The target is the gamma-butyrobetaine hydroxylase-like N-terminal domain-containing protein from Acinetobacter.

Target sequence: MQVKPSDIQFDTEHNLIHFVWENEKTVTLSHDQLRQSCPCAFCRYNKIKKLPVTLVEHVHVVELNSQGYGAQICFSDGHDKGIFPWIYIKNMS

Starting minibinder: SPPSYERMLKIEGGKFYIVFDDGTEKPLTVKEAKELAEFIVIISPSEKARELLKQVEAAEAEEEAEENG

Every structure and binding effect described here comes from computation rather than measurement.

So if I take the starting binder as the reference and introduce E to R at position 35 and P to V at position 45, does binding go down? No, it is predicted to hold steady. The binder's helical E35 rests against target I48, which arginine only grazes, and valine gives up the contact that loop residue P45 makes with target I87. Neither contact seems to count for much, and the reference stays.

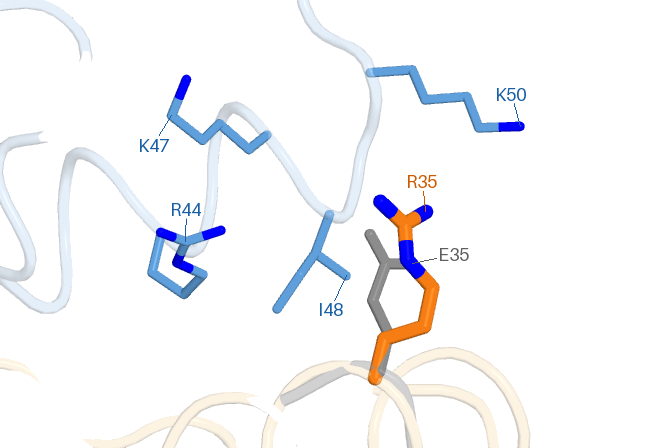
E to R at binder position 35, with the old side chain gray, the new one orange, and target R44, K47, I48 and K50 blue. Only one of the repeated predictions is pictured each time, with dashes for its possible hydrogen bonds; a bond that most other predictions lack is treated as absent in the text.

If we swap in S to Q at position 44 and G to N at position 69, does the binder hold onto the target any differently? Not really; the prediction is much as before. Neither loop position keeps a contact with the target, before or after.

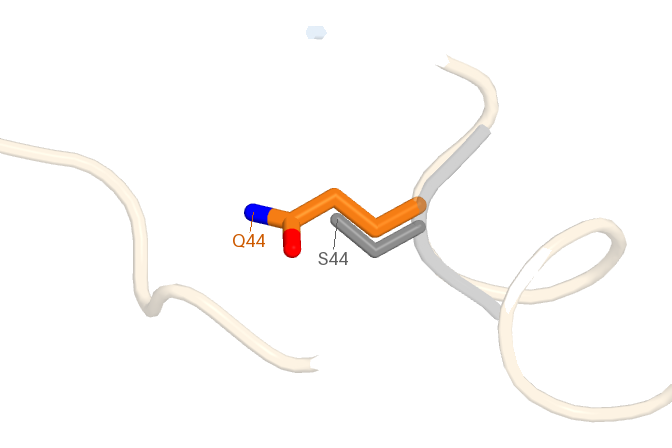
S to Q at binder position 44, with no target residue near enough to draw.

Is binding diminished with K to R at position 26 and L to R at position 36? Yes, predicted binding is greatly diminished. In the reference, K26 on the third strand lies against target Y45, and L36 on the first helix meets target R44 and I48. This design cannot be placed reliably, so its contacts are unknown. Trading leucine for a positive charge beside target R44 is a plausible problem, though the changes are not separated.

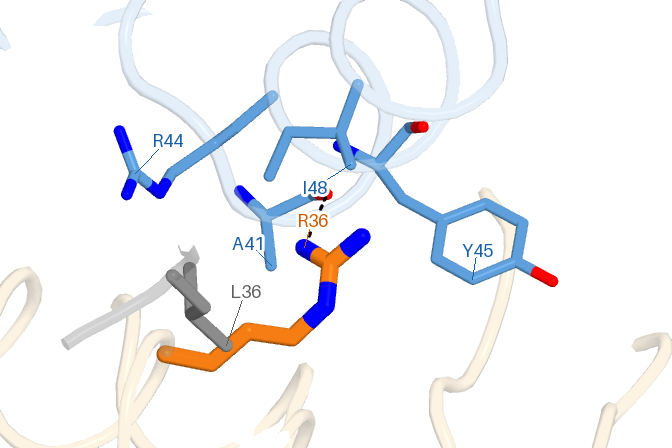
L to R at binder position 36, near target A41, R44, Y45 and I48.

If I introduce P to L at position 3 and E to Y at position 35, does binding go down? No, modelled binding stays about level. In the binder's opening loop, leucine keeps proline's contact with target Y69 and also reaches I83 and P85, while tyrosine takes over against target I48. The backbone hydrogen bond from binder P27 to target K49 disappears. Wider contact brings no net gain here.

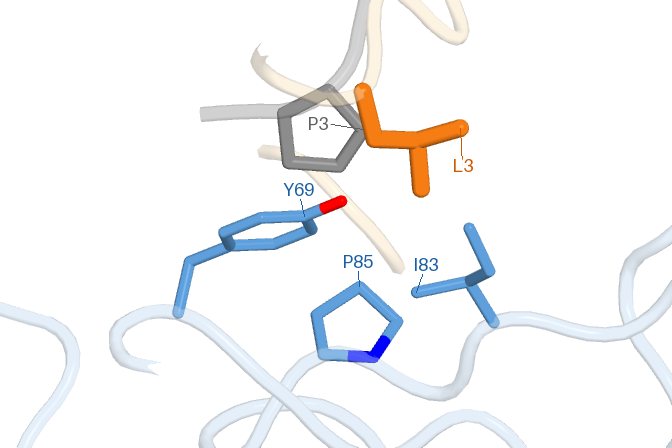
P to L at binder position 3, with target Y69, I83 and P85.

If we swap in M to W at position 8 and E to Y at position 35, does the binder hold on any differently? Yes, it is predicted to lose much of its hold. Loop residue M8 sits against target A41 and R44, whereas tryptophan meets C40 and A41. Binder Y35 stays on target I48 and hydrogen bonds to R44. Since that tyrosine is tolerated in the previous design, suspicion falls on the bulky tryptophan.

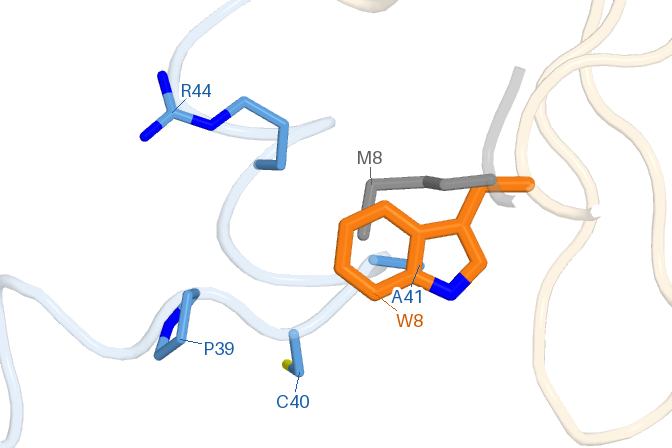
M to W at binder position 8, with target P39, C40, A41 and R44.

Is binding diminished with Y to F at position 5, F to Q at position 16 and K to A at position 54? No; predicted binding is enhanced, and this design becomes the reference. Loop residue Y5 touches target P85 and hydrogen bonds to the backbone of I83. Phenylalanine lacks the hydroxyl and settles against target P39, I83 and P85, a nonpolar patch that may suit a plain ring. Elsewhere, binder E35 gains a salt bridge to target R44, and binder P27 loses its bond to target K49. Positions 16 and 54 make no lasting target contact, but may share the credit.

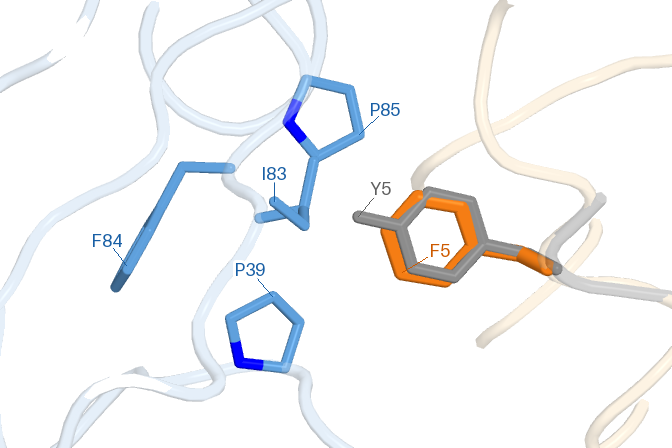
Y to F at binder position 5, with target P39, I83, F84 and P85.

So if I now introduce F to I at position 5 and L to Y at position 28, does binding go down? Yes, it drops sharply in the prediction, and no dependable bound arrangement emerges. Branched isoleucine may cover target P39, I83 and P85 less well than a flat ring, or tyrosine may be too large where loop residue L28 meets target Y45.

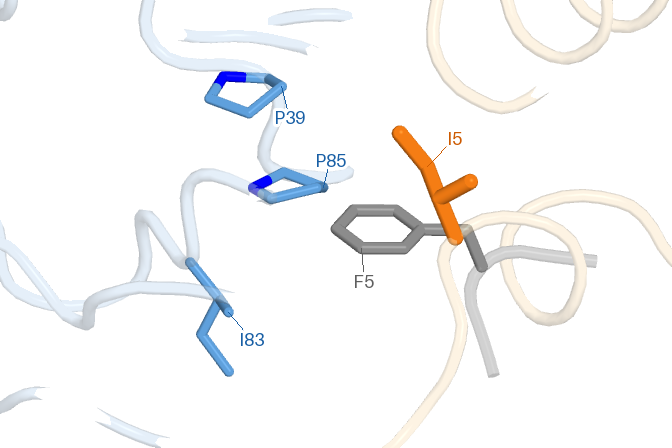
F to I at binder position 5, with target P39, I83 and P85.

If we swap in F to Y at position 20, D to V at position 21 and L to E at position 28, is the hold any different? Yes, the computed hold is far weaker, and the binder's placement is uncertain. In the reference, F20 on the second strand lies against target A41, F42 and Y45, binder L28 also meets Y45, and binder D21 brushes target K81. Bringing a hydroxyl and a charge to this largely hydrophobic surface probably costs binding, as both give up water when buried.

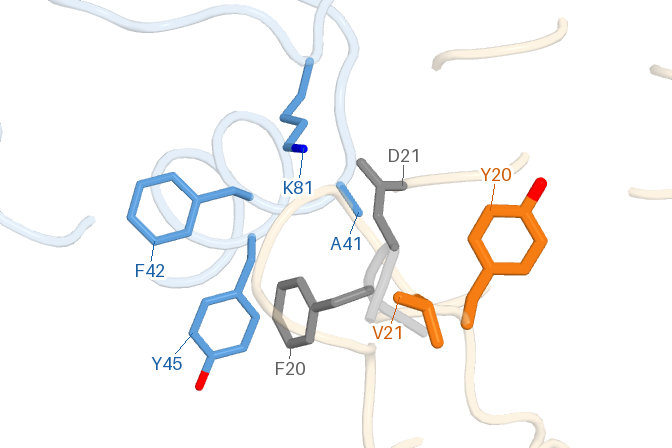
F to Y at binder position 20 and D to V at position 21, laid onto the reference's pose, with target A41, F42, Y45 and K81.

Is binding diminished with F to K at position 20 and K to Q at position 26? Yes, the prediction has it diminished. Lysine still reaches target A41, F42 and Y45, and glutamine still meets Y45. Binder D22 picks up target F42 and binder P27 regains its bond to target K49, but binder L28 leaves Y45. A flexible, charged chain is probably a poor substitute for an aromatic ring, even with the same neighbors.

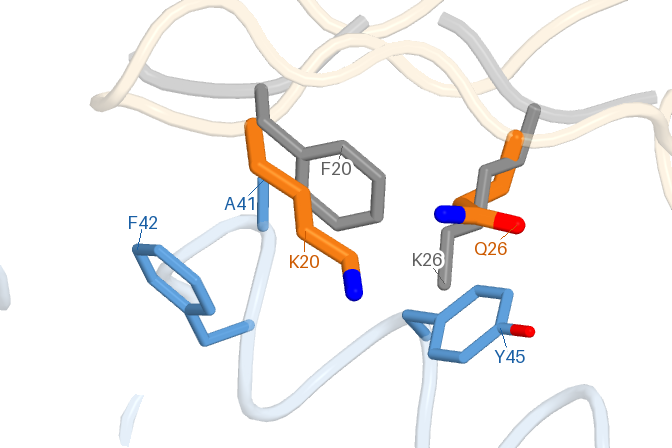
F to K at binder position 20 and K to Q at position 26, with target A41, F42 and Y45.

If I introduce P to F at position 2, K to V at position 26 and S to N at position 44, does binding go down? Yes, modelled binding drops. Phenylalanine only skims target Y69, where proline rests, and asparagine loses serine's faint touch on target Q2. Binder F5 gains target Y69 as binder P3 loses target I83. Valine keeps the contact with target Y45, though it may cover the ring less well than lysine's long chain.

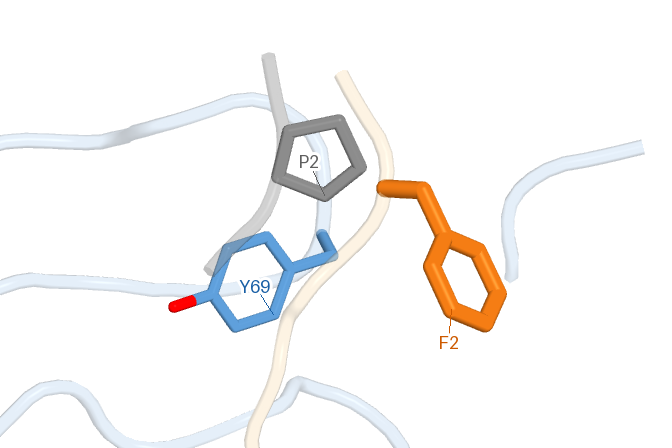
P to F at binder position 2, with target Y69.

If we swap in K to I at position 26 and S to R at position 44, does the binder hold on any differently? Yes, its hold is expected to weaken. Isoleucine remains on target Y45. The new arginine reaches target Y69, as does binder F5, while binder P2 and P3 leave it and binder F39 loses target Y88. That reshuffling may be the cost. Every replacement of K26 so far also accompanies a decline, though never as the only change.

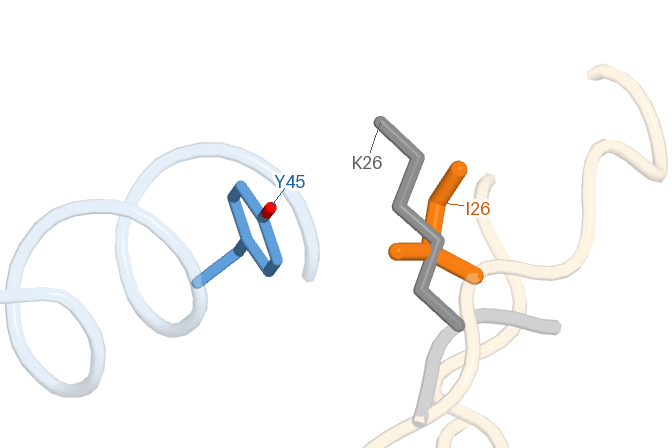
K to I at binder position 26, with target Y45.

Is binding diminished with P to K at position 2 and I to T at position 42? No; it is predicted to be enhanced, and both changes enter the reference. Lysine lies against target Y69 as proline does, and threonine on the first helix, like isoleucine, just grazes target I87. These contacts do not explain the gain.

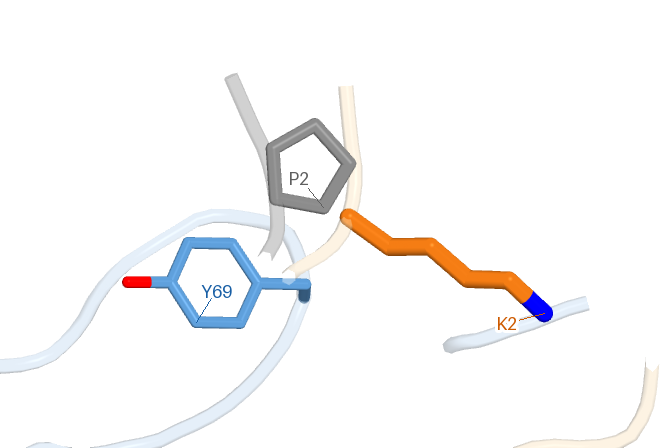
P to K at binder position 2, with target Y69.

So if I introduce S to N at position 4, F to Q at position 39 and S to G at position 44, does binding go down? Yes, computed binding drops steeply, and the binder sits differently. Helical F39 fits against target P39, R44 and Y88; glutamine instead meets target Y69 and P85 and hydrogen bonds to the backbone of I87. The other new residues make no lasting contact. The ring may be an anchor that sets the binder's orientation.

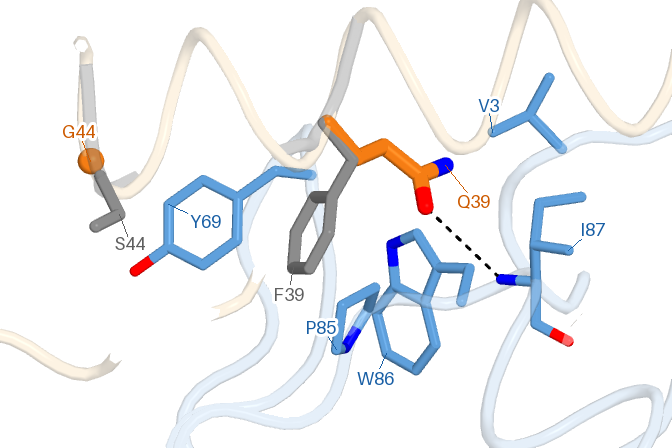
F to Q at binder position 39 and S to G at position 44, with the old binder laid onto the new pose near target V3, Y69, P85, W86 and I87.

If we swap in E to W at position 32, L to M at position 36 and F to D at position 39, is the hold any different? Yes, it is predicted to be far weaker, with no trustworthy placement. All lie on the first helix, where E32 and L36 touch target I48 and E32 forms a salt bridge with target K49. Tryptophan cannot make that bridge, and aspartate offers no ring to target P39, R44 and Y88. Either loss could matter.

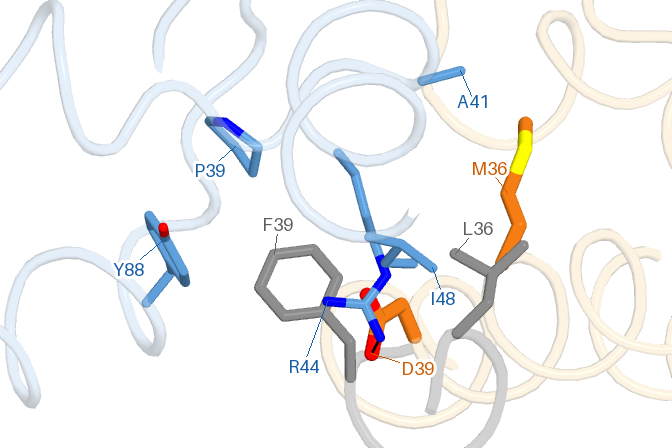
F to D at binder position 39 and L to M at position 36, with target P39, A41, R44, I48 and Y88.

Is binding diminished with R to K at position 7 and E to A at position 25? No, it is essentially undiminished in the prediction. These positions, in the opening loop and third strand, keep no target contact in either form, and the reference stays.

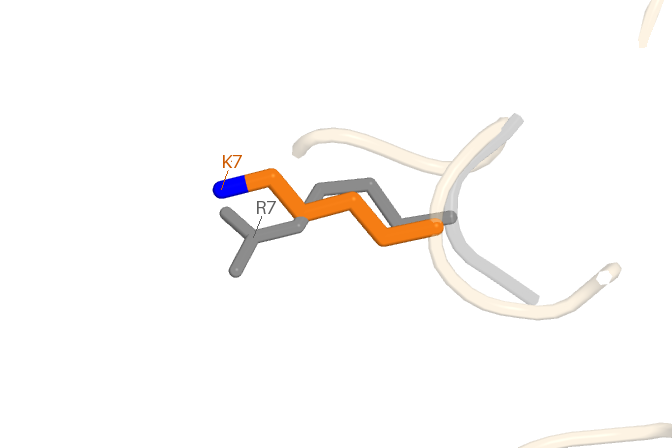
R to K at binder position 7, with no target residue near enough to draw.

If I introduce F to Q at position 39 and V to L at position 41, does binding go down? Yes, modelled binding drops. The binder shifts again, exchanging the ring's contacts for glutamine against target Y69 and P85, with hydrogen bonds to the backbone of W86 and I87. Helical position 41 stays off the target. The new bonds apparently fail to repay the lost aromatic packing.

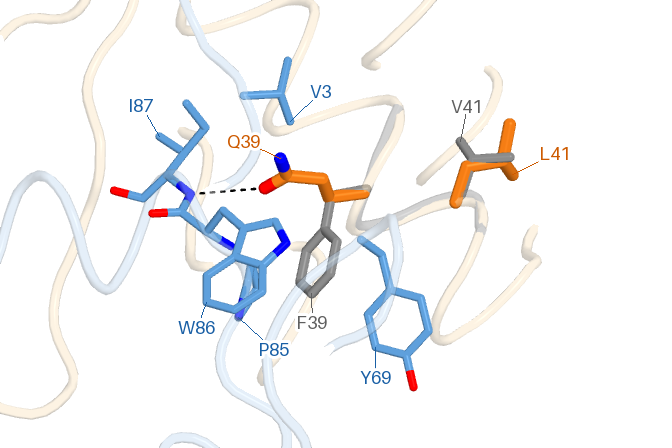
F to Q at binder position 39 and V to L at position 41, with the old binder laid onto the new pose near target V3, Y69, P85, W86 and I87.

If we swap in F to Q at position 39, V to L at position 41 and E to A at position 62, does the binder hold on any differently? Yes, its predicted hold is again weaker than the reference's. Glutamine makes the same displaced contacts, and position 62, on the second helix, neither engages the target nor rescues the design.

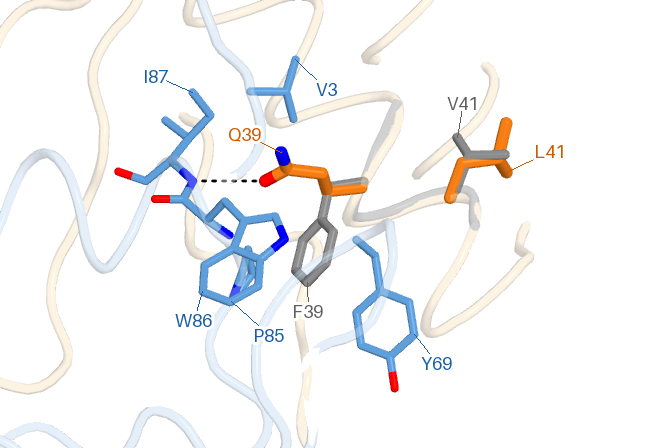
F to Q at binder position 39 and V to L at position 41, with the old binder overlaid on this design's pose beside target V3, Y69, P85, W86 and I87.

Is binding diminished with S to N at position 4 and E to A at position 25? No; computed binding is enhanced, and this becomes the reference. Neither position holds a target contact before or after, and binder F5 even loses target I83, so the contacts leave the gain unexplained. Neither change has been tried alone.

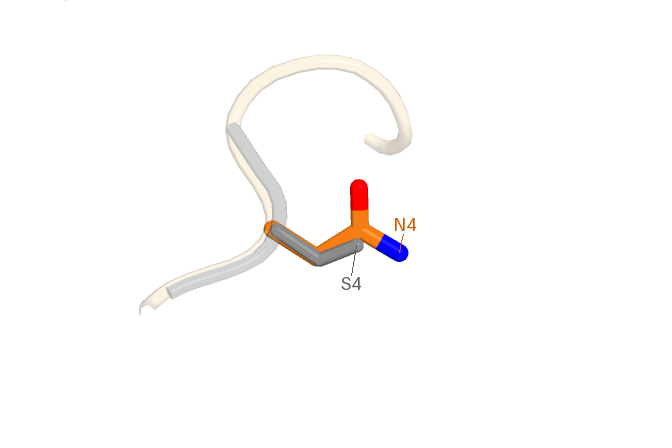
S to N at binder position 4, with no target residue near enough to draw.

So if I introduce L to Y at position 36, F to W at position 39 and S to A at position 44, does binding go down? Yes, it is predicted to drop a long way. Tyrosine adds target R44 to leucine's contact with I48, tryptophan keeps target P39, R44 and Y88, and alanine brushes target Q2 and P85. Binder D21 gains target K81, while binder E35 loses target I48. The contacts hardly account for such a fall, though larger rings on one helix face may crowd each other.

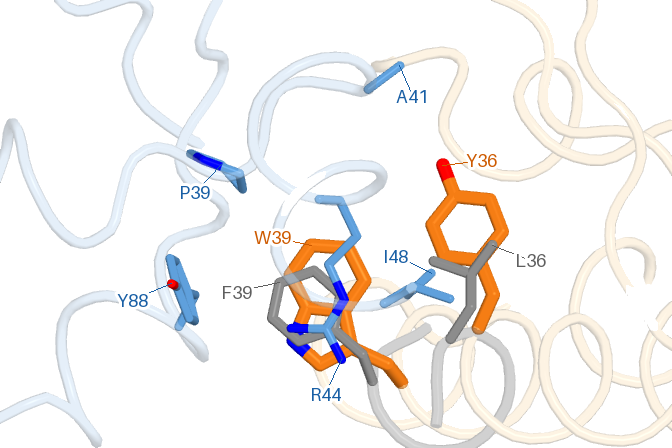
F to W at binder position 39 and L to Y at position 36, with target P39, A41, R44, I48 and Y88.

The best design is the last reference, predicted to bind far better than the start through a confidently modelled interface. It carries P to K at position 2, S to N at 4, Y to F at 5, F to Q at 16, E to A at 25, I to T at 42 and K to A at 54.

Final sequence: SKPNFERMLKIEGGKQYIVFDDGTAKPLTVKEAKELAEFIVTISPSEKARELLAQVEAAEAEEEAEENG

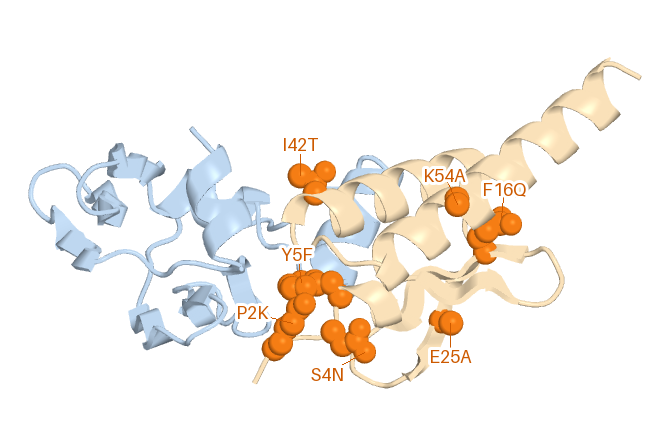
The whole final complex, with the target pale blue, the binder pale orange, and side chains that differ from the start as orange spheres.

What, then, does this target want? The predictions favor phenylalanine at binder position 5 against target P39 and P85, at position 20 against target A41, F42 and Y45, and at position 39 against target P39, R44 and Y88. Around these rings, they favor keeping aliphatic chains: binder M8 on target A41, binder I18, L28 and the long K26 on target Y45, and binder L36 on target I48. Binder K2 and P3 cover target Y69. The binder's acidic E32 and E35 pair with target K49 and R44, although position 35 tolerates replacement in the starting design.

The predictions disfavor polar or charged replacements at binder positions 20 and 39, arginine at 36, shorter chains at 26, and larger rings at 8, 28, 36 and 39. Because these changes come in groups, each warning is an inference, but together they suggest keeping nonpolar side chains of matching size on the target's hydrophobic surface.